Client: What chemical problem does this site on a Streptomycetaceae helix-turn-helix domain-containing protein pose?

Consultant: It mixes many arginines with acidic and hydrophobic side chains, so an antibody must accommodate charge and nonpolar surface side by side. All structures and binding effects here are computed, not measured.

Client: The target is: MDTAATASSVQRRLHSVEAAAALIGIGRTATYDAIRLGRLRTVRCGRRRLVPTEWIDEYVELLKREAEASA

The starting antibody Fv is: VH: QVQLVQSGAEVKKPGASVKVSCKASGYTFTDYSINWMRQAPGQGLEWMGWIDAEDGDTKYADKFQGRVTFTLDTSISTAYMELSRLRSDDTAVYYCARSEFEVAAFDYWGQGTLVTVSS VL: DVVMTQSPLSLPVTLGQPASISCRSSQSLVQPATYNGLHWYLQKPGQSPQLLIYKVSNRFSGVPDRFSGSGSGTDFTLKISRVEAEDVGVYYCMQAYTTPLTFGQGTKLEIK

Predicted starting complex, target first:
Amino acid sequence: MDTAATASSVQRRLHSVEAAAALIGIGRTATYDAIRLGRLRTVRCGRRRLVPTEWIDEYVELLKREAEASA
Amino acid sequence: QVQLVQSGAEVKKPGASVKVSCKASGYTFTDYSINWMRQAPGQGLEWMGWIDAEDGDTKYADKFQGRVTFTLDTSISTAYMELSRLRSDDTAVYYCARSEFEVAAFDYWGQGTLVTVSS
Amino acid sequence: DVVMTQSPLSLPVTLGQPASISCRSSQSLVQPATYNGLHWYLQKPGQSPQLLIYKVSNRFSGVPDRFSGSGSGTDFTLKISRVEAEDVGVYYCMQAYTTPLTFGQGTKLEIK
């Protein structure tokens, strides 16, 4: 099934806050603090707070820029 | 109409505790955070911490850790700040202010509560 | 903790003239295009603070367009193009980039 082969590597585009924390490699508290400060952006889907993959990447880039500015 | 109404002025002796209330109206209380600030007479503003009205999660500035407690009563849309072991240098106007989740700007403030600690 | 330093601390201005207030952070406040952790407040005499500018340059609802904010890194500026009598009070910058949230010392604007 050629369509199944294409779909076999489906990547999630929206992650729970917990999954985003795991992908970034930081703790739950640090992740929620970042969200509350607006440093890590989220979307609402109903009552769920989710983190788009692109915004996980943006947060990692933010942390890299901060490290460079402090050096 | 978004409104935050605080409890009235308090006079306390050193070593006592004070509990200031902040009653919210005109918006969905559990969608926002409540931040607490203070302002000593003739001085600037100092952030004390926040409480997230959605889940009750708190963050305290290190300076106040161990002396301050934030609580909520969501049934009456009210936040509380309790400061213990008061000293004369805790004399200040205490403010509550609302912030949107993910925008840590304080868009609406209470009227302030003067707490005087006389030695 | 991030220290926010305002200058000047006292700002006498002739009515109708421009005013500029500087706010400098002790650490770079590196910001993506969609996140800005610097806000400005005005506390008029006898009143609670009120939000003027959020996220460096966004005017809060009801704030006149004579107020503008700019800056990046460690240096931020609030400008008033033509000062009016109602602009009197103490201006505070605040960083909300990292906890604890910290305010500048305040700039007292007066009409001379």
């Amino acid at each position: 099934m050629d369509t199944a082969a294409t779909a076999s590597s489906v990547q999630r585009r929206l992650h729970s806050v917990e999954a985003a924390a795991a992908l970034i490699g930081i703790g739950r508290t640090a992740t929620y603090d970042a969200i509350r400060l607006g440093r890590l952006r989220t979307v609402r889907c109903g009552r769920r707070r989710l983190v788009p993959t692109e915004w996980i990447d943006e947060y990692v880039e933010l942390l890299k820029r901060e490290a460079e500015a402090s050096a | 109409q978004v409104q935050l109404v605080q409890s009235g002025a308090e006079v306390k002796k050193p070593g006592a505790s004070v509990k200031v209330s902040c009653k919210a109206s005109g918006y969905t209380f559990t969608d926002y955070s409540i931040n607490w600030m203070r302002q000593a007479p003739g001085q600037g503003l100092e952030w004390m911490g926040w409480i997230d009205a959605e889940d009750g999660d708190t963050k305290y500035a290190d300076k106040f850790q161990g002396r301050v407690t934030f609580t909520l009563d969501t049934s009456i849309s009210t936040a509380y700040m309790e400061l213990s072991r008061l000293r004369s240098d805790d004399t200040a106007v205490y403010y509550c202010a609302r912030s949107e989740f993910e925008v840590a700007a304080f868009d609406y403030w209470g009227q302030g509560t003067l707490v005087t600690v006389s030695s | 903790d991030v220290v926010m330093t305002q200058s000047p601390l006292s700002l006498p201005v002739t009515l109708g003239q421009p005013a500029s207030i500087s706010c400098r952070s002790s650490q770079s406040l590196v910001q993506p295009a969609t996140y800005n952790g610097l806000h400005w407040y005005l506390q008029k005499p006898g009143q609670s603070p009120q939000l003027l500018i959020y996220k460096v340059s966004n005017r809060f609802s009801g704030v006149p367009d004579r107020f503008s904010g700019s800056g990046s890194g460690t240096d931020f500026t609030l400008k008033i193009s033509r000062v009016e009598a109602e602009d009197v009070g103490v201006y505070y910058c605040m960083q909300a980039y990292t906890t604890p949230l910290t305010f500048g010392q305040g700039t007292k604007l007066e009409i001379k």

Consultant: Numbering runs sequentially along each chain. Binder residues carry HC for heavy chain or LC for light chain; unprefixed residues are the target's.

Client: True or false: with HC tryptophan 50 to glutamine and HC phenylalanine 101 to aspartate, the antibody binds less well.

Consultant: True, predicted binding is far weaker. Originally HC Trp50 lies against Arg36 and Leu37, and HC Phe101 against Ile35, Arg36 and Arg49. The candidate cannot be placed reliably, so lost aromatic packing is only a likely cause. The start remains our baseline.

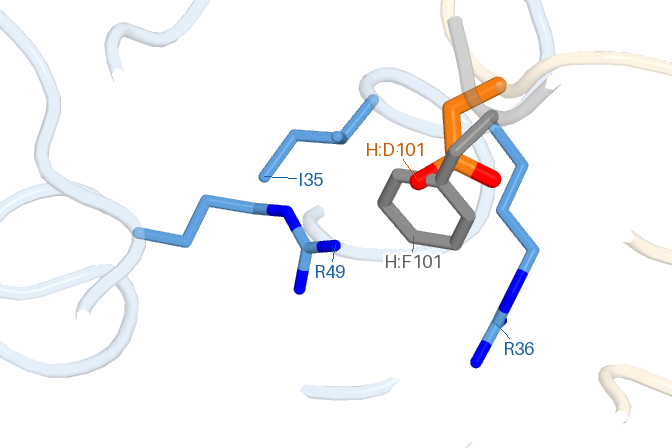
HC phenylalanine 101 to aspartate, overlaid on the earlier pose, with the old side chain gray, the new orange, and target Ile35, Arg36 and Arg49 blue. The close-ups each come from a single predicted structure, whose polar contacts are dashed; the discussion ignores those that don't recur across predictions.

Client: Is it true that HC lysine 59 to asparagine with HC phenylalanine 101 to isoleucine leaves binding unaffected?

Consultant: Yes, essentially, as modelled, so the baseline stays. HC position 59 trades its salt bridge to Asp33 for a hydrogen bond. HC Ile101 keeps the ring's partners, suggesting that aromaticity is dispensable there.

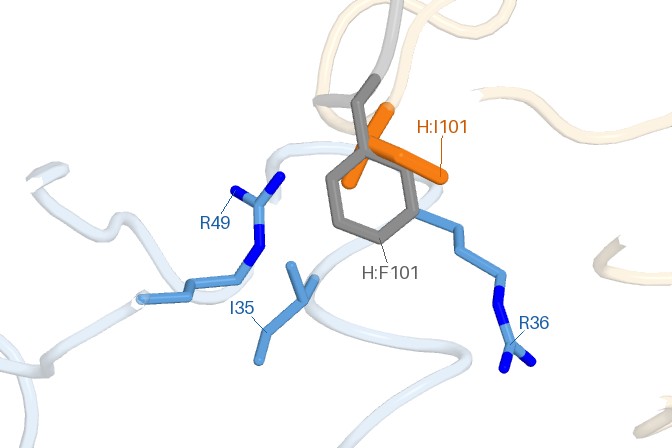
HC phenylalanine 101 to isoleucine, beside Ile35, Arg36 and Arg49.

Client: After LC proline 32 to alanine and LC leucine 101 to glycine, does it attach better?

Consultant: No, it is predicted to attach far less well. In the baseline, LC Pro32 rests on Leu62 and LC Leu101 grazes Leu37. No trustworthy pose emerges, and neither substitution can be blamed alone.

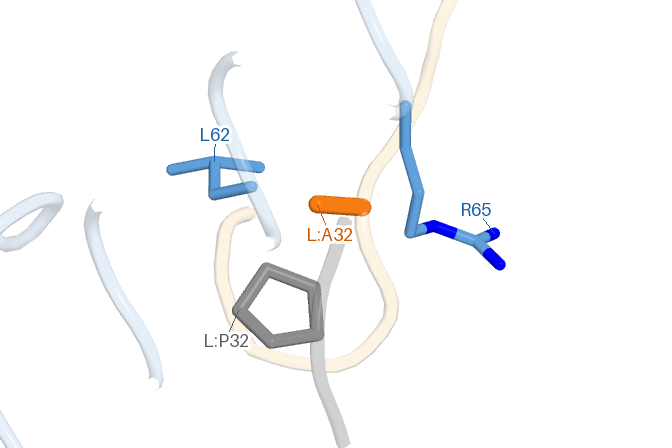
LC proline 32 to alanine, near Leu62 and Arg65.

Client: Consider HC aspartate 55 to asparagine with HC glutamate 102 to glycine. Does that raise, lower or preserve binding?

Consultant: It raises predicted binding, making this the baseline. HC Asn55 gives up a salt bridge to Arg36, while HC Asp57 gains one to Arg28. HC Gly102 replaces glutamate's hydrogen bonds to Thr42 with backbone-to-backbone bonds to Ile35 and Arg36. Glycine may let the loop settle closer, though the credit belongs to the pair.

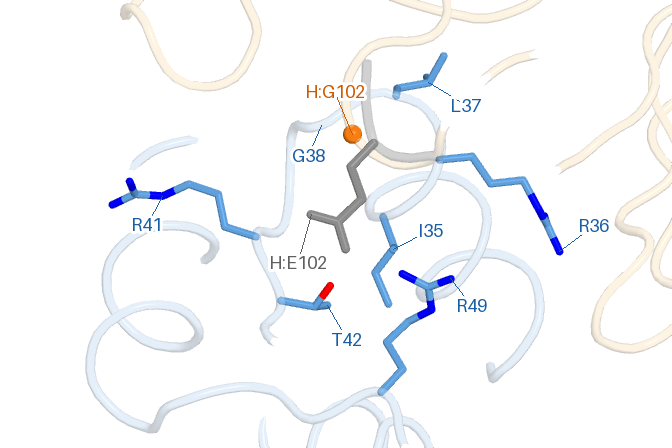
HC glutamate 102 to glycine, with neighbours including Ile35, Arg36 and Thr42.

Client: Would HC threonine 30 to glutamine with LC threonine 99 to valine disrupt binding?

Consultant: No, computed binding looks undisturbed, and the baseline stays. HC position 30 loses a faint contact with Arg47, and LC position 99 skims Leu37 either way. Both seem peripheral.

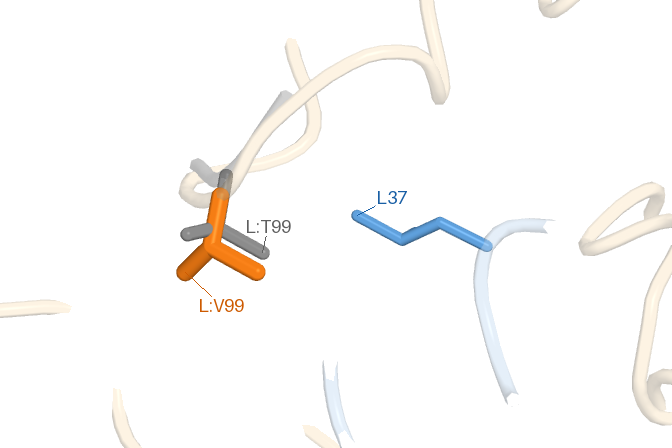
LC threonine 99 to valine, near Leu37.

Client: True or false: LC leucine 101 to tyrosine weakens binding.

Consultant: True, and the predicted loss is large. The leucine only brushes Leu37, yet this candidate has no dependable pose. Perhaps the bulkier ring does not fit.

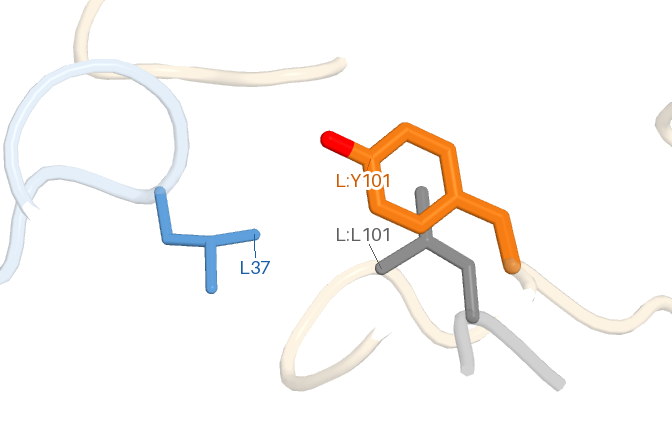
LC leucine 101 to tyrosine, near Leu37.

Client: Is it true that LC tyrosine 97 to phenylalanine leaves binding unaffected?

Consultant: Yes, the prediction is essentially unchanged, so tyrosine stays. In this baseline it only grazes Leu37 and Arg39, as does phenylalanine, so the hydroxyl appears to add little.

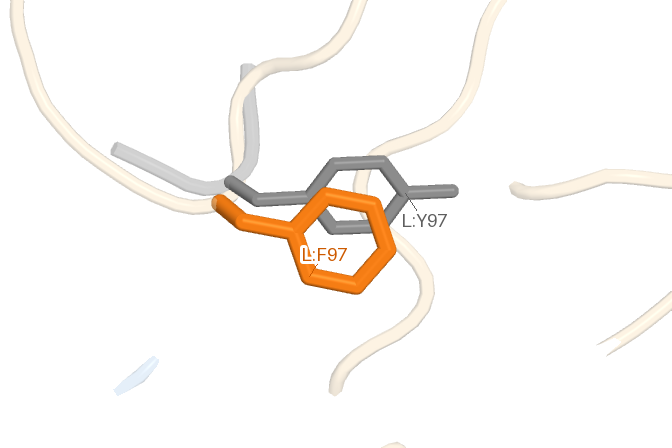
LC tyrosine 97 to phenylalanine, with no target residue close enough to draw.

Client: Does it attach better after HC glutamate 54 to aspartate and LC tyrosine 35 to serine?

Consultant: No, it is expected to attach about as before, and neither is kept. The shorter side chains lose HC Glu54's salt bridges to Arg44 and Arg49 and LC Tyr35's packing against Arg39. The contacts do not explain this tolerance.

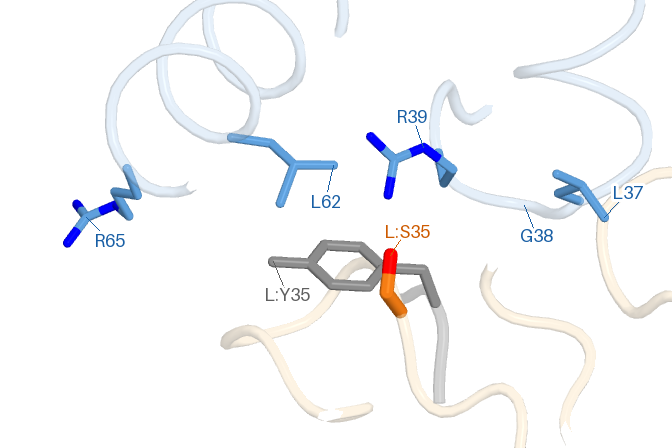
LC tyrosine 35 to serine, with neighbours including Gly38, Arg39 and Leu62.

Client: Consider HC aspartate 57 to serine with HC glycine 102 to asparagine. Is binding raised, lowered or preserved?

Consultant: Lowered, by prediction. HC Ser57 offers a hydrogen bond to Arg36 in place of salt bridges to Arg28 and Arg36. HC Asn102 reaches Thr42 but loses the backbone bonds to Ile35 and Arg36. Either loss could matter.

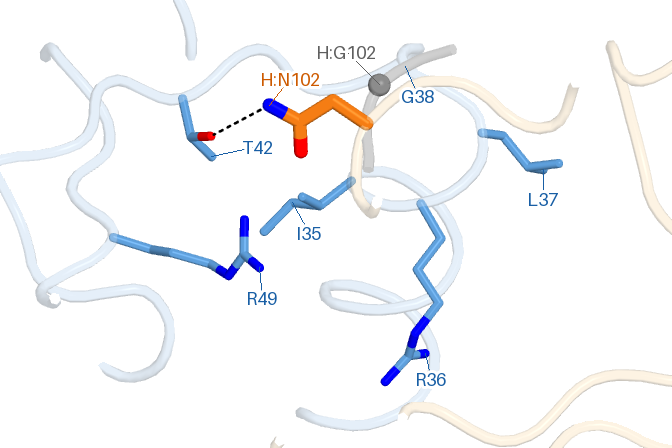
HC glycine 102 to asparagine, with neighbours including Ile35, Arg36 and Thr42.

Client: Would LC threonine 34 to serine disrupt binding?

Consultant: No, modelled binding holds level, and threonine stays. Serine still lies against Arg41 and adds a hydrogen bond to it, so either small hydroxyl side chain seems adequate.

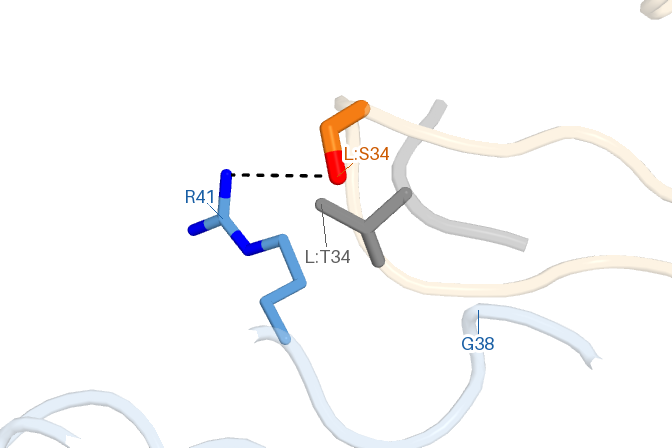
LC threonine 34 to serine, beside Gly38 and Arg41.

Client: True or false: with HC phenylalanine 101 to valine and LC tyrosine 35 to phenylalanine, it no longer binds as well.

Consultant: False; it is predicted to bind better and becomes the baseline. HC Val101 touches Ile35 as well as the ring's partners, Arg36 and Arg49. LC Phe35 keeps Arg39 and adds Gly38. Nearby, LC Val30 gains Arg65 and LC Tyr97 a backbone hydrogen bond to Arg39. The fit may be snugger, but neither substitution is isolated.

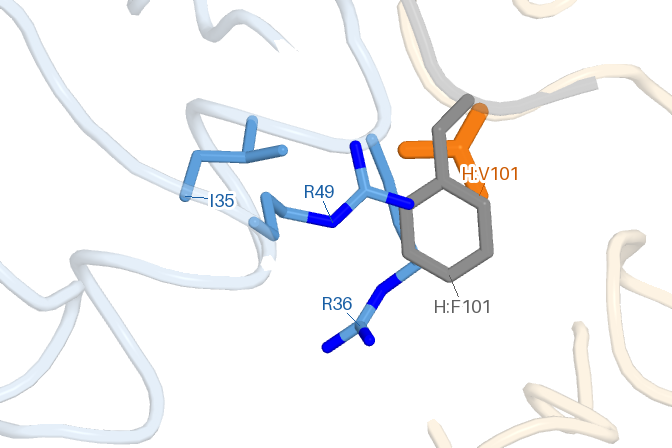
HC phenylalanine 101 to valine, beside Ile35, Arg36 and Arg49.

Client: Is it true that HC aspartate 57 to isoleucine with HC alanine 104 to glycine leaves binding unaffected?

Consultant: No, predicted binding drops. HC Ile57 meets Tyr32 but cannot form salt bridges with Arg28 and Arg36, and HC Gly104 lacks the methyl that rests on Leu37. Both losses plausibly contribute.

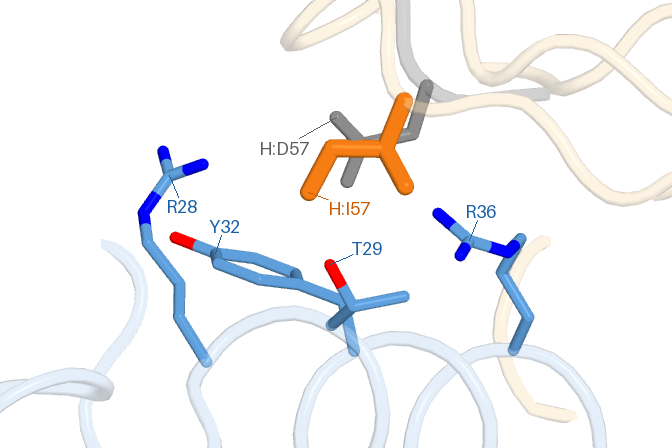
HC aspartate 57 to isoleucine, among Arg28, Thr29, Tyr32 and Arg36.

Client: Can you say whether it attaches better after LC proline 32 to threonine?

Consultant: Yes, it is predicted to attach better, and this becomes the baseline. Proline sits against Leu62, whereas threonine only skims Leu62 and Arg65, so these contacts do not explain the gain. Releasing proline's backbone constraint might help the loop.

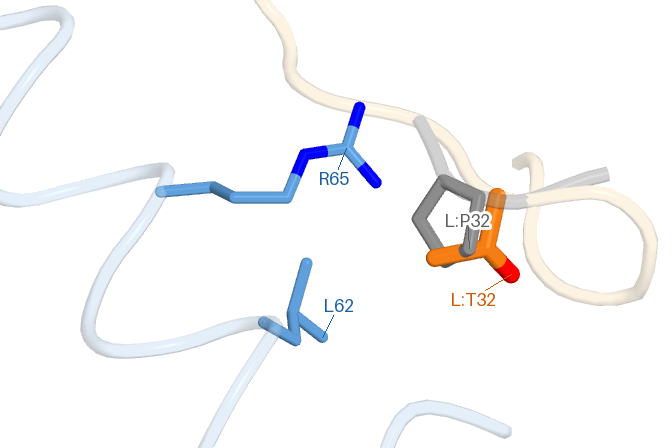
LC proline 32 to threonine, near Leu62 and Arg65.

Client: Consider HC aspartate 57 to glycine with LC tyrosine 97 to lysine. Does binding rise, fall or hold?

Consultant: Computed binding falls. HC Gly57 forfeits the salt bridges to Arg28 and Arg36. LC Lys97 pairs with Glu66, but loses the backbone bond to Arg39 and puts positive charge beside it, which may offset the new pairing.

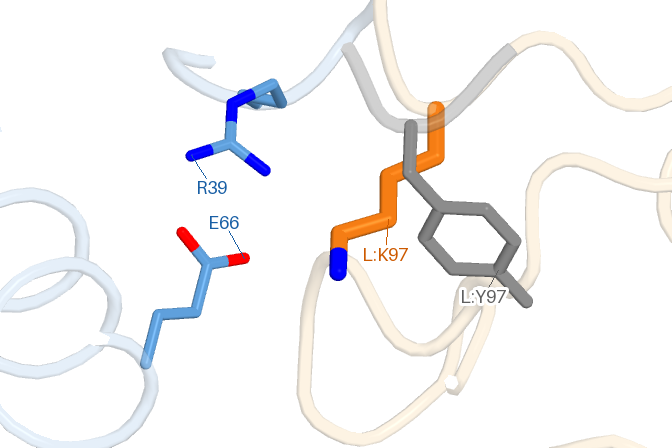
LC tyrosine 97 to lysine, near Arg39 and Glu66.

Client: Would LC threonine 34 to arginine with LC alanine 96 to phenylalanine disrupt binding?

Consultant: Yes, severely, in the prediction. LC Thr34 hydrogen-bonds to Arg41 in this baseline, whereas arginine confronts it with like charge. LC Phe96, like alanine, hardly reaches Leu37, while HC Ala104 loses its packing there. Repulsion and crowding are both possible.

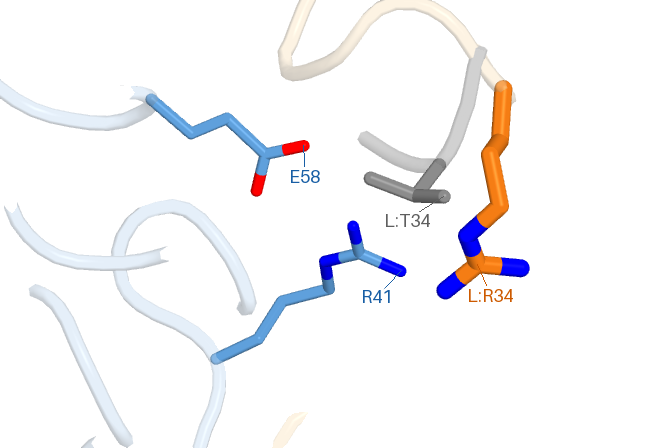
LC threonine 34 to arginine, near Arg41 and Glu58.

Client: True or false: with LC leucine 101 to asparagine, it binds less well than the baseline.

Consultant: True, predicted binding is weaker. Both residues only brush Leu37, so direct contact offers no explanation. With the glycine and tyrosine candidates also faring poorly, leucine's size and hydrophobicity may support the binding loops.

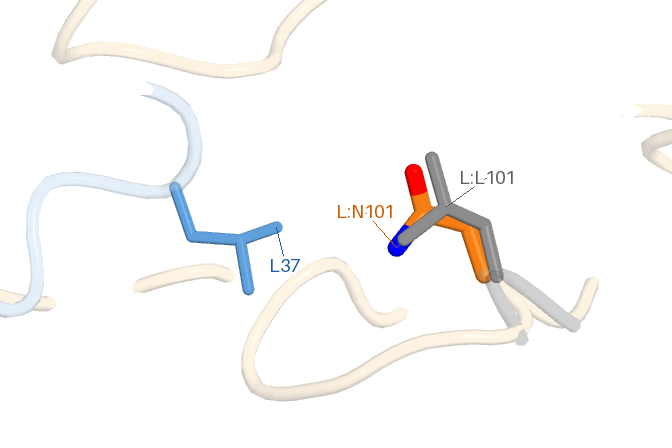
LC leucine 101 to asparagine, near Leu37.

Client: Which design ranks highest overall?

Consultant: The one carrying HC Asn55, HC Val101, HC Gly102, LC Thr32 and LC Phe35. Its interface is confidently modelled, and its predicted binding is far better than the start's.

Its sequence is: VH: QVQLVQSGAEVKKPGASVKVSCKASGYTFTDYSINWMRQAPGQGLEWMGWIDAENGDTKYADKFQGRVTFTLDTSISTAYMELSRLRSDDTAVYYCARSEVGVAAFDYWGQGTLVTVSS VL: DVVMTQSPLSLPVTLGQPASISCRSSQSLVQTATFNGLHWYLQKPGQSPQLLIYKVSNRFSGVPDRFSGSGSGTDFTLKISRVEAEDVGVYYCMQAYTTPLTFGQGTKLEIK

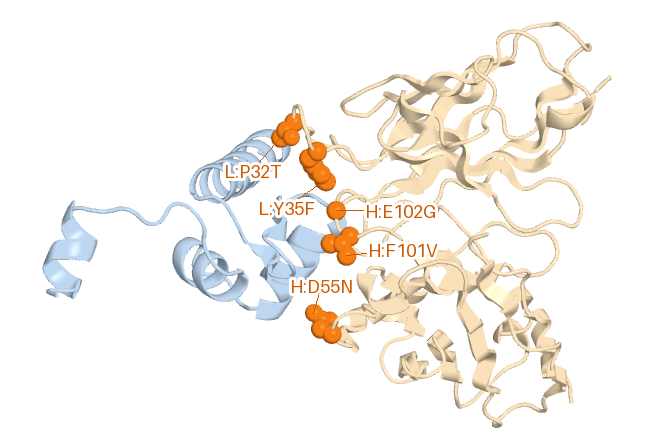
The whole final complex, with the target pale blue, the binder pale orange and side chains differing from the start as orange spheres.

Client: What does this target want from a binder?

Consultant: The predictions favor carboxylates facing its arginines: HC Asp52 at Arg36, and HC Asp57 at Arg28 and Arg36. Every candidate replacing HC Asp57 does worse, though always alongside another substitution. The salt bridges of HC Glu54 and HC Lys59 seem more negotiable.

Along Ile35 to Leu37, they favor nonpolar packing from HC Trp50, HC Ala104 and a hydrophobic residue such as HC Val101, with HC Gly102 bonding backbone to backbone.

On the light chain, they favor LC Val30 against Leu62, Arg65 and Glu66, LC Thr32 over proline, a small hydroxyl side chain at LC position 34, and LC Leu101 retained. LC Phe35 covers Gly38 and Arg39, although a ring there appears optional. They argue against positive charge beside Arg39 or Arg41, making HC positions 50 and 101 polar together, and assuming that a residue with little target contact is free to change.